The target is a nuclear transport factor 2 family protein.

Target sequence: MSTISRLPLWFASAIDALRAGDTDGYMKMYAPDAVHEFPFAPEGGVRRLEGRDMIAAYMRKLPEIIRFGSLSDIRVRETGNEVIIEATGHHHRLADNAPRELNYVWFITLREGLVTHFRDYMNPLQLSEM

Starting binder sequence: GSVSSPDDLEEIIRAAREARDYAGRINRTADELMRRLRDSGMSAREIRRTLFYLFQLSANVILSLIKIRRVINR

Here is the predicted structure of the unmutated complex.
């Protein structure tokens, strides 16, 4: 399994949509019953989004606090129906427009070309400063 | 849809309780924020962390309400 430094096209398209405020475009990669999890969410935070409607509701609100930026340091591995992505996000905090980095490891399971599970590991020390 | 099933009613009540519990945490967090600002002040960092926590709690209220909407739309 070789490491690739570019996002899969379907994911790059979703990220472009998210950065443009196009929640419907972002949602196109998800199966209707998809689950998006935040395994490192703090207590009281959102840990699990079940189904397109919950994922969309959450993603629609994120631009109220974060301006999503570019991704760098991208490493992609694929095994079976799972894609593993390491990346650094270069965002801005909306409250003061300060640049903020957020390191990710994403574990994404696809079935028939659609995401059925998305485990969104975010560095919790960086997340607490967003 | 009409809510006529005992199981559907229990599901709605459980989701409403979840929403109430998160709303209570929002209220207490907002009260604490106001008190700290008035009494001792807060750093910008402390304020931002509190706002992020309030965002997360608010998101959980919305998710709980979506559970209710799903039952109603069966």
């Amino acid at each position: 399994m070789s490491t690739i430094s570019r996002l899969p096209l379907w994911f790059a398209s979703a990220i472009d949509a998210l950065r443009a405020g196009d929640t419907d475009g972002y949602m196109k990669m998800y199966a209707p019953d998809a689950v998006h999890e935040f395994p490192f969410a703090p207590e009281g935070g959102v840990r699990r989004l079940e189904g397109r409607d919950m994922i969309a509701a959450y993603m629609r609100k994120l631009p109220e606090i974060i301006r999503f930026g570019s991704l760098s340091d991208i490493r992609v591995r694929e095994t079976g129906n799972e894609v593993i992505i390491e990346a650094t996000g270069h965002h801005h905090r909306l409250a003061d427009n300060a640049p903020r980095e957020l390191n990710y490891v994403w574990f994404i399971t696809l079935r028939e070309g659609l995401v059925t599970h998305f485990r969104d590991y975010m560095n919790p020390l960086q997340l607490s400063e967003m | 849809g009409s809510v006529s099933s005992p199981d559907d009613l229990e599901e709605i009540i459980r989701a409403a309780r979840e929403a109430r519990d998160y709303a209570g945490r929002i209220n207490r967090t907002a009260d604490e924020l106001m008190r700290r600002l008035r009494d001792s002040g807060m750093s910008a960092r402390e304020i931002r962390r509190t706002l992020f926590y309030l965002f997360q709690l608010s998101a959980n209220v919305i998710l709980s309400l979506i559970k209710i909407r799903r039952v109603i739309n069966r």

All structures and outcomes here are computed predictions, and none has been tested by experiment.

The first design changes binder Ile72 to Val, and computed binding stays about level. Neither side chain, on the binder's second helix, makes a lasting contact with the target, so removing a methyl group probably matters little. The starting sequence remains the working design.

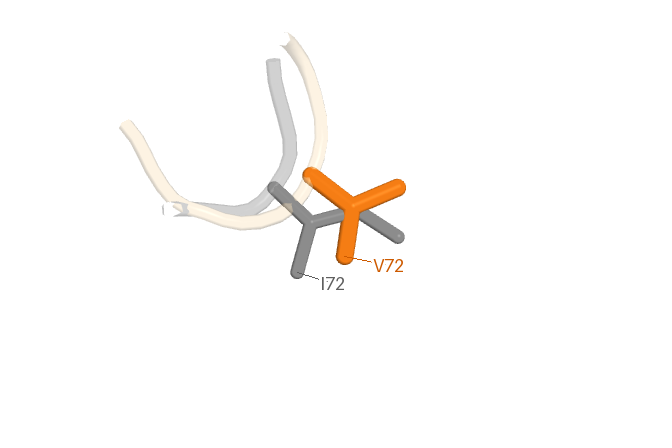
Ile72 to Val, with the old side chain in gray and the new in orange; target residues, blue in close-ups, are too distant to appear here. In every panel, a dashed line is a polar contact in that particular model; the text counts only contacts that most of the models share.

Changing binder Ser58 to Glu sends computed binding sharply up. The serine, on the second helix, has no stable partner, whereas glutamate lies against target Lys61 and forms a salt bridge with it. Binder Ala59 also gains contact with that lysine. The charge pairing appears to outweigh any repulsion from nearby target Glu64, and Glu58 enters the working design.

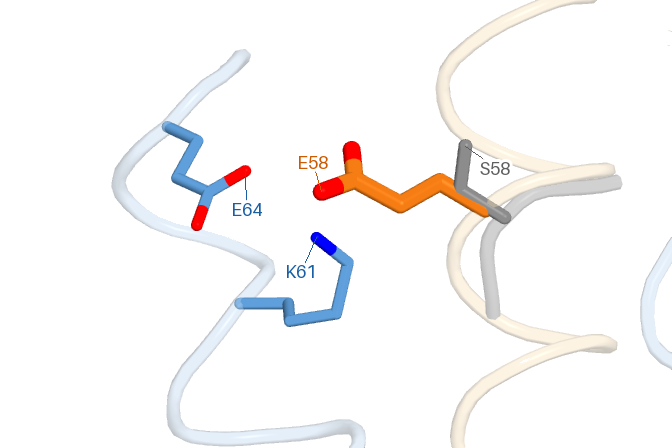
Ser58 to Glu, with target Lys61 and Glu64.

On the binder's first helix, Arg25 to His is computed to be unfavorable. Arginine forms a salt bridge with Glu43 in a target loop, while the shorter, mostly neutral histidine holds no contact. Losing that ion pair is the likely cost, and Arg25 stays.

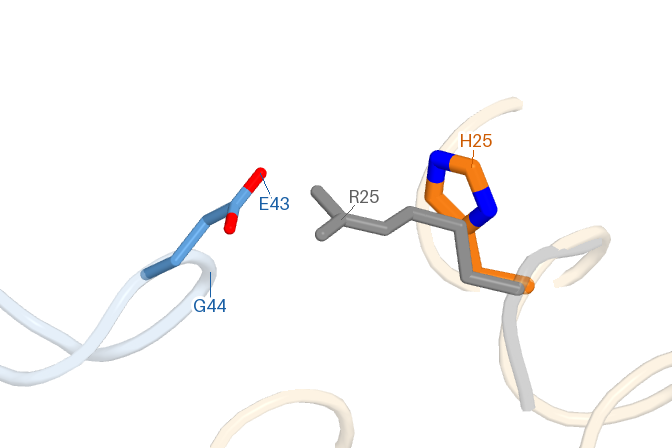
Arg25 to His, with target Glu43 and Gly44.

Binder Ala59 to Asp is predicted to be severely damaging. Alanine sits against Tyr58 and Lys61 of a target helix, but aspartate only grazes these and target Val46. Binder Phe55 also loses the same tyrosine and lysine, and binder Phe52 loses target Ile65. A carboxylate is costly to bury, and this snug site seems to have no place for one. Alanine is kept.

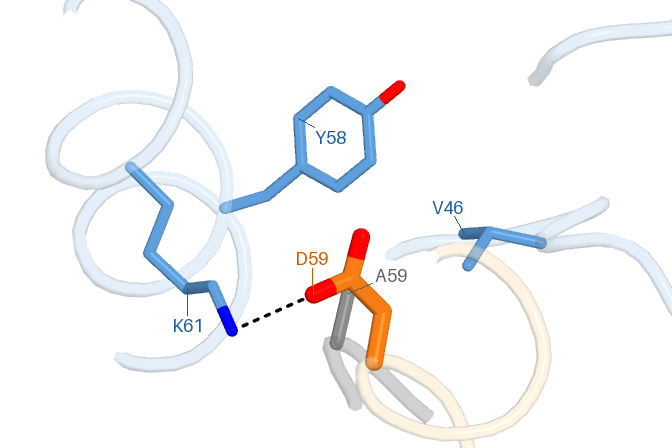
Ala59 to Asp, with target Val46, Tyr58 and Lys61.

With binder Phe55 to Leu, computed binding goes down steeply. The phenyl ring, on the second helix, spans target Tyr58, Lys61, Leu62 and Ile65, of which leucine reaches only Ile65. Binder Tyr53 picks up target Gly44, but other contacts loosen, including that of binder Phe52 with target Ile65. Hydrophobic character alone appears insufficient here, and the edit is dropped.

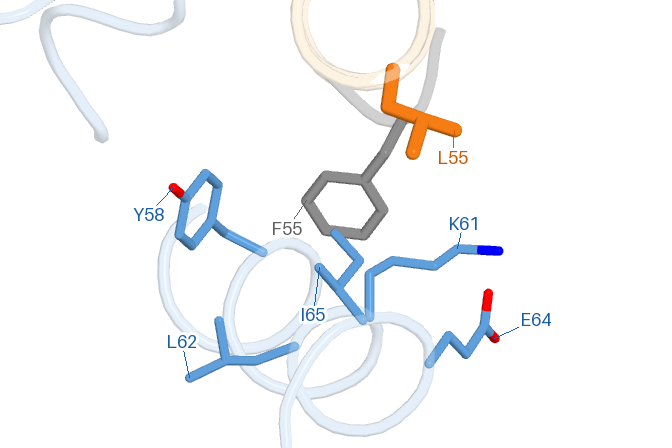
Phe55 to Leu, with target Tyr58, Lys61, Leu62, Glu64 and Ile65.

The next design, binder Gln56 to Lys, is computed to be highly unfavorable. Glutamine rests on target Gly45 and hydrogen bonds to target Tyr58 and the backbone of target Val46. The lysine variant cannot be placed reliably on the target, so there are no new contacts to explain the drop. The working design keeps Gln56.

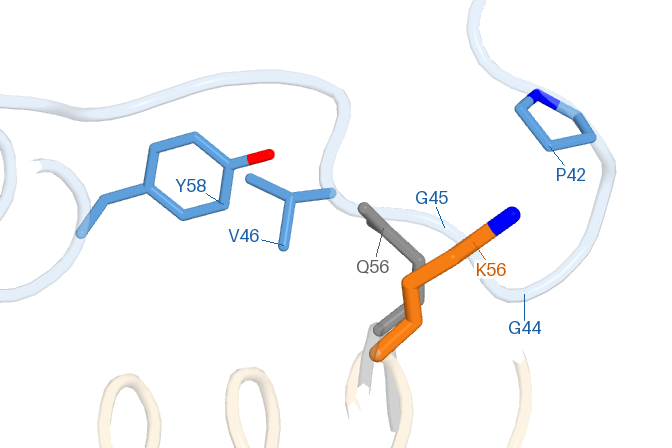
Gln56 to Lys, overlaid on the earlier design's pose, with target Pro42, Gly44, Gly45, Val46 and Tyr58.

Computed binding goes up with the edit of binder Phe55 to Trp. The indole retains the contacts with target Tyr58, Lys61, Leu62 and Ile65, and adds hydrogen bonds to target Glu64 and the Lys61 backbone. Binder Gln56 and Ala59 lose their contacts with target Tyr58, but a broader ring bearing an NH donor seems to more than compensate. Trp55 joins Glu58 in the working design.

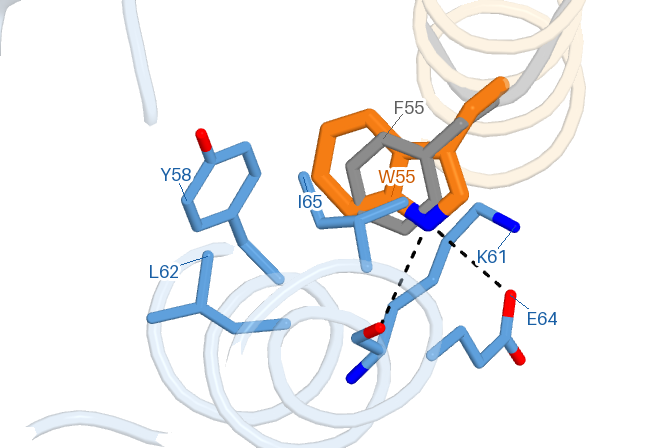
Phe55 to Trp, with target Tyr58, Lys61, Leu62, Glu64 and Ile65.

Taking binder Trp55 to Gln is predicted to be very damaging. In place of the indole's broad packing and hydrogen bonds, glutamine merely brushes target Ile65. Binder Phe52 and Ala59 also come away from the target helix. Glutamine can donate hydrogen bonds too, which suggests that a donor is of little use without the ring. Trp55 is retained.

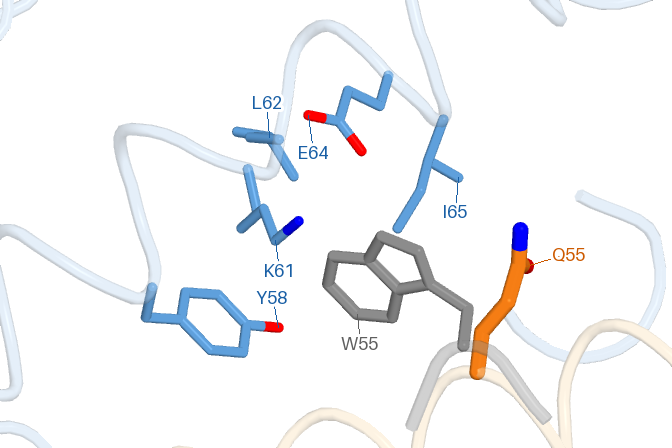
Trp55 to Gln, with target Tyr58, Lys61, Leu62, Glu64 and Ile65.

Farther along the binder's second helix, Ile66 to Arg brings computed binding down. Isoleucine lies against target Asp53 and Met54. Arginine touches target Met54 and Ala57 but carries its charge close to target Arg60, and binder Trp55 loses its hydrogen bond to the target backbone. Repulsion between the arginines may contribute, and Ile66 stays.

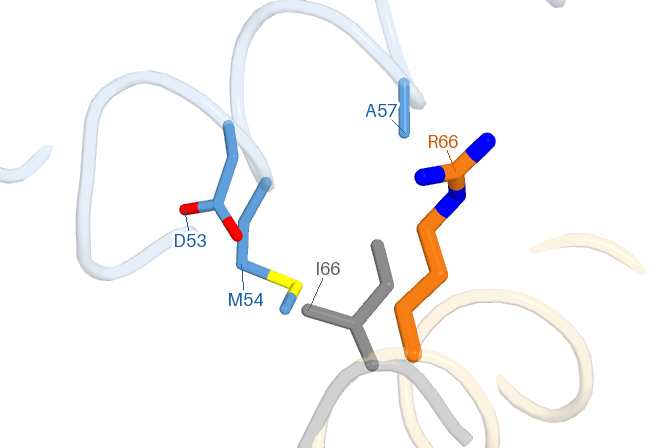
Ile66 to Arg, with target Asp53, Met54 and Ala57.

Binder Lys67 to Val is predicted to be tolerated, with little change either way. Lysine leans on target Met54, which the shorter valine hardly reaches. That contact seems dispensable, perhaps because binder Leu63, Ile66 and Arg70 also cover the methionine. The edit is not carried forward.

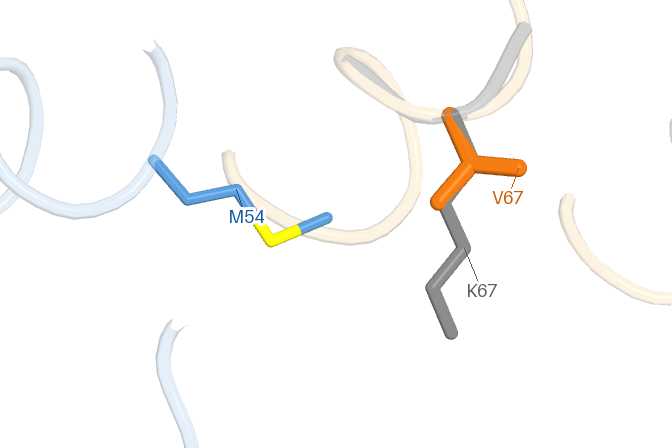
Lys67 to Val, with target Met54.

Computed binding falls a long way for binder Leu63 to Asn. From the second helix, leucine fits against a hydrophobic patch made of target Val46, Leu49 and Met54. No dependable bound arrangement emerges with asparagine, so its contacts are unknown, though a small polar amide is plausibly a poor match for that surface. Leucine remains.

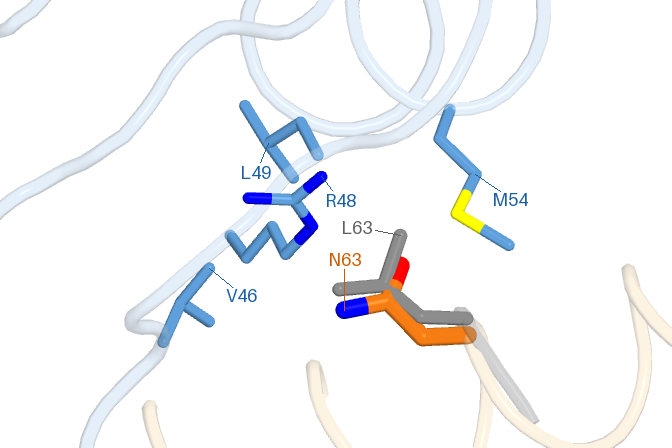
Leu63 to Asn, overlaid on the earlier design's pose, with target Val46, Arg48, Leu49 and Met54.

The edit of binder Trp55 to His is computed to be strongly unfavorable. Of tryptophan's partners, histidine keeps only target Ile65, while binder Phe52 loses that same residue and binder Ala59 loses target Lys61. Although aromatic, imidazole is probably too small and polar to cover this face of the target helix. The working design is unchanged.

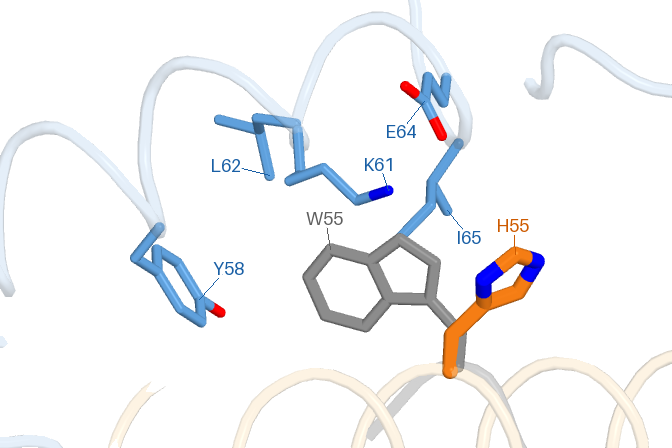
Trp55 to His, with target Tyr58, Lys61, Leu62, Glu64 and Ile65.

In the design with binder Ile62 to Tyr, computed binding goes down. Isoleucine touches target Lys61, and tyrosine adds target Ala57, while binder Phe52 gains target Met130. However, binder Trp55 and Gln56 lose their hydrogen bonds to the target backbone, and binder Ile66 leaves target Asp53. The bulkier ring may shift the helix enough to spoil its neighbors' fit, so Ile62 is kept.

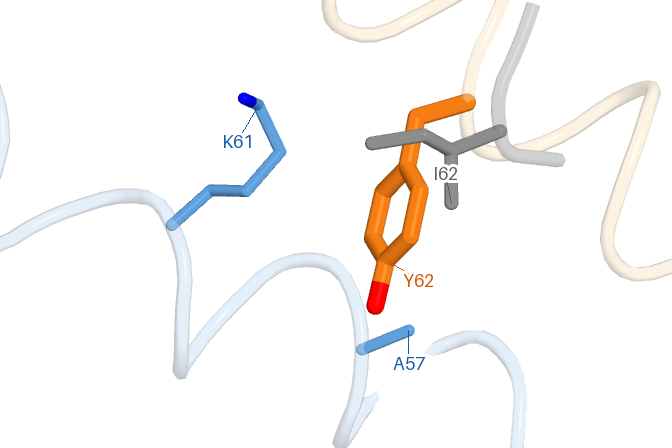
Ile62 to Tyr, with target Ala57 and Lys61.

Switching binder Glu58 to Trp is predicted to be heavily damaging. The salt bridge with target Lys61 gives way to a glancing touch, and binder Trp55 loses its bond to that lysine's backbone. A new hydrogen bond from binder Arg49 to the backbone of target Ser128 apparently cannot make up for the missing charge pair. Glu58 stays.

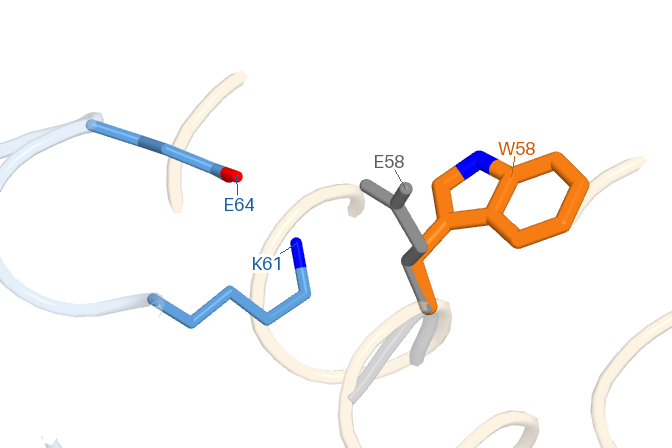
Glu58 to Trp, with target Lys61 and Glu64.

Binder Gln56 to Arg leaves computed binding essentially where it is. Arginine keeps target Gly45, adds target Pro42, and hydrogen bonds to the target backbone at Glu43 instead of Val46. Binder Arg49 and Phe52 gain contacts at the target's C-terminal end, while binder Asn60 loses its bond to target Gly45. These exchanges seem to cancel, and positive charge alone cannot explain the earlier lysine result. Glutamine remains in the working design.

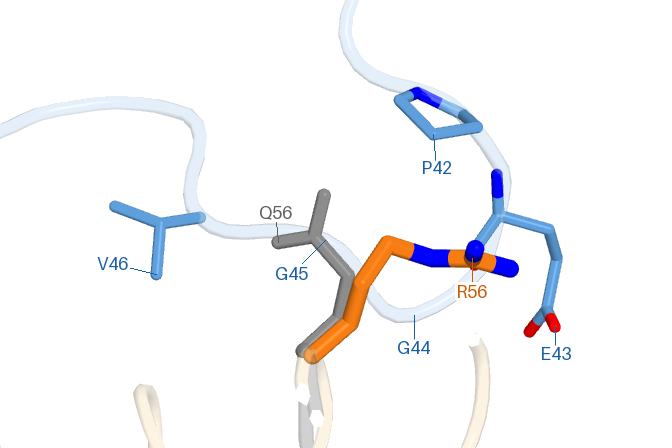
Gln56 to Arg, with target Pro42, Glu43, Gly44, Gly45 and Val46.

Shortening binder Glu58 to Asp is computed to be roughly neutral. Aspartate preserves the salt bridge with target Lys61, nestles against that side chain, and still lies near target Glu64. Negative charge thus appears to matter more than length at this position. Glutamate is carried on.

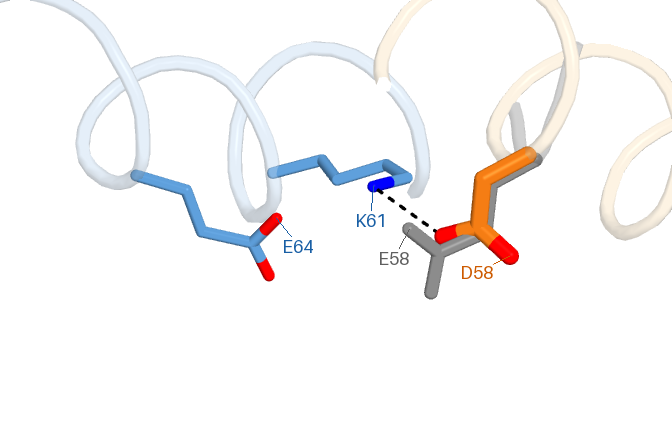
Glu58 to Asp, with target Lys61 and Glu64.

Binder Leu63 to Glu drives computed binding far down. Leucine covers target Val46, Leu49 and Met54, whereas the glutamate variant has no trustworthy placement from which to read contacts. Taken with the asparagine result, this suggests that the patch needs a nonpolar partner. The edit is discarded.

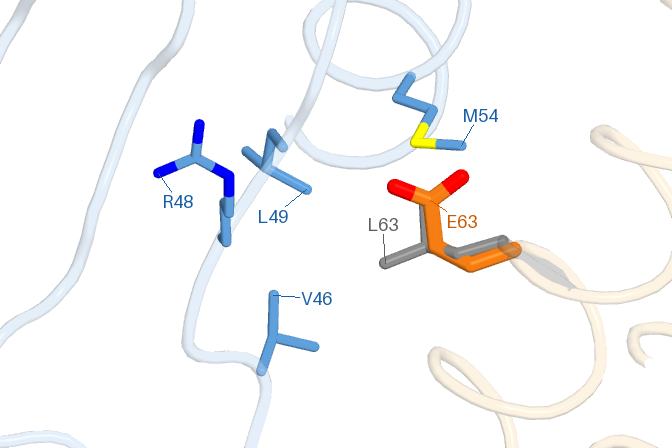
Leu63 to Glu, overlaid on the earlier design's pose, with target Val46, Arg48, Leu49 and Met54.

A design with binder Trp55 to Met is computed to be very unfavorable. Methionine holds on to target Ile65 alone and makes none of the indole's hydrogen bonds. Binder Phe52 and Ala59 again lose their grip on the target helix. A flexible hydrophobic chain seems no substitute for a wide, flat ring, and tryptophan stays.

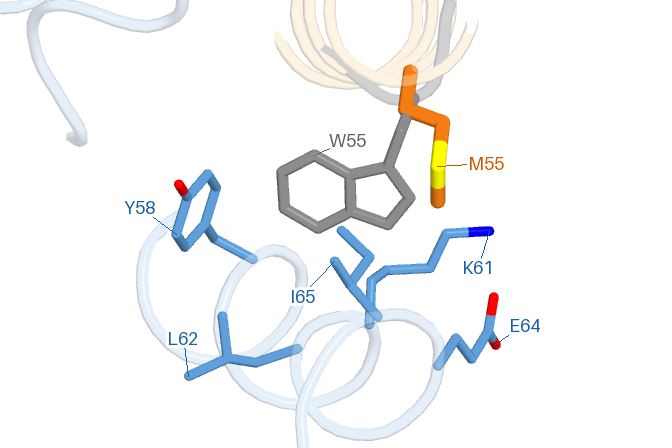
Trp55 to Met, with target Tyr58, Lys61, Leu62, Glu64 and Ile65.

Near the start of the binder's second helix, Arg48 to His is predicted to be tolerated, without a clear gain. Arginine contacts target Arg93 and Ala95, putting like charges close together. Histidine keeps Arg93 and both touches and hydrogen bonds to target Asp96. The contacts do not explain why this seemingly better match brings no benefit, and Arg48 is retained.

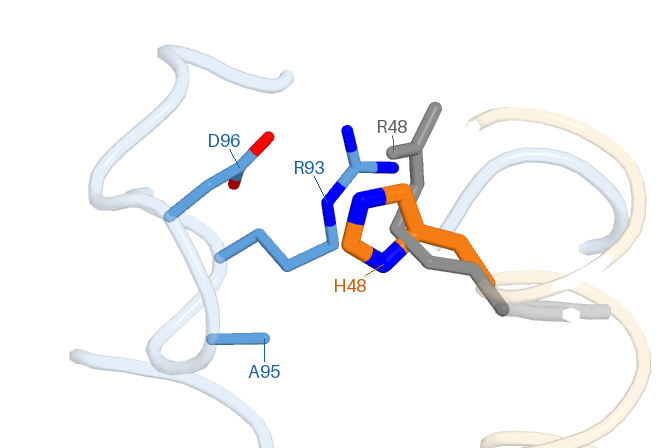
Arg48 to His, with target Arg93, Ala95 and Asp96.

The best design overall combines Ser58 to Glu with Phe55 to Trp. Its computed binding is far above that of the starting binder, and its interface is predicted with confidence.

Final binder sequence: GSVSSPDDLEEIIRAAREARDYAGRINRTADELMRRLRDSGMSAREIRRTLFYLWQLEANVILSLIKIRRVINR

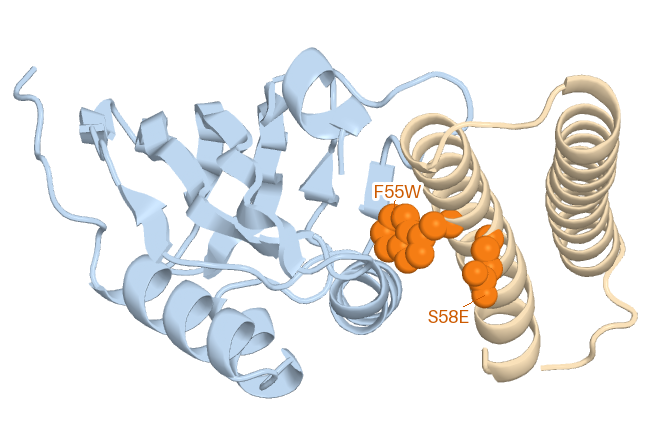
The final complex, with the target in pale blue, the binder in pale orange and the edited side chains, Trp55 and Glu58, as orange spheres.

Against this target, the predictions favor an interface carried mainly by the binder's second helix. Binder position 55 calls for a large aromatic ring across target Tyr58, Lys61, Leu62 and Ile65, with Trp ahead of Phe. Position 58 calls for Glu or Asp to pair with target Lys61, and position 63 for a nonpolar side chain such as Leu against target Val46, Leu49 and Met54. Around these, the favored binder residues are a small Ala at 59, Gln or Arg at 56 to hydrogen bond to the target's loop backbone, Ile at 62 and 66, and Arg at 25 to reach target Glu43 from the first helix. Binder positions 48, 67 and 72 each tolerate the edit tried there.

The predictions argue against smaller side chains at binder position 55, loss of the acid at 58, and polar or charged groups at 63. They also disfavor Asp at 59, Lys at 56, His at 25, a bulky Tyr at 62, and Arg at 66 beside target Arg60.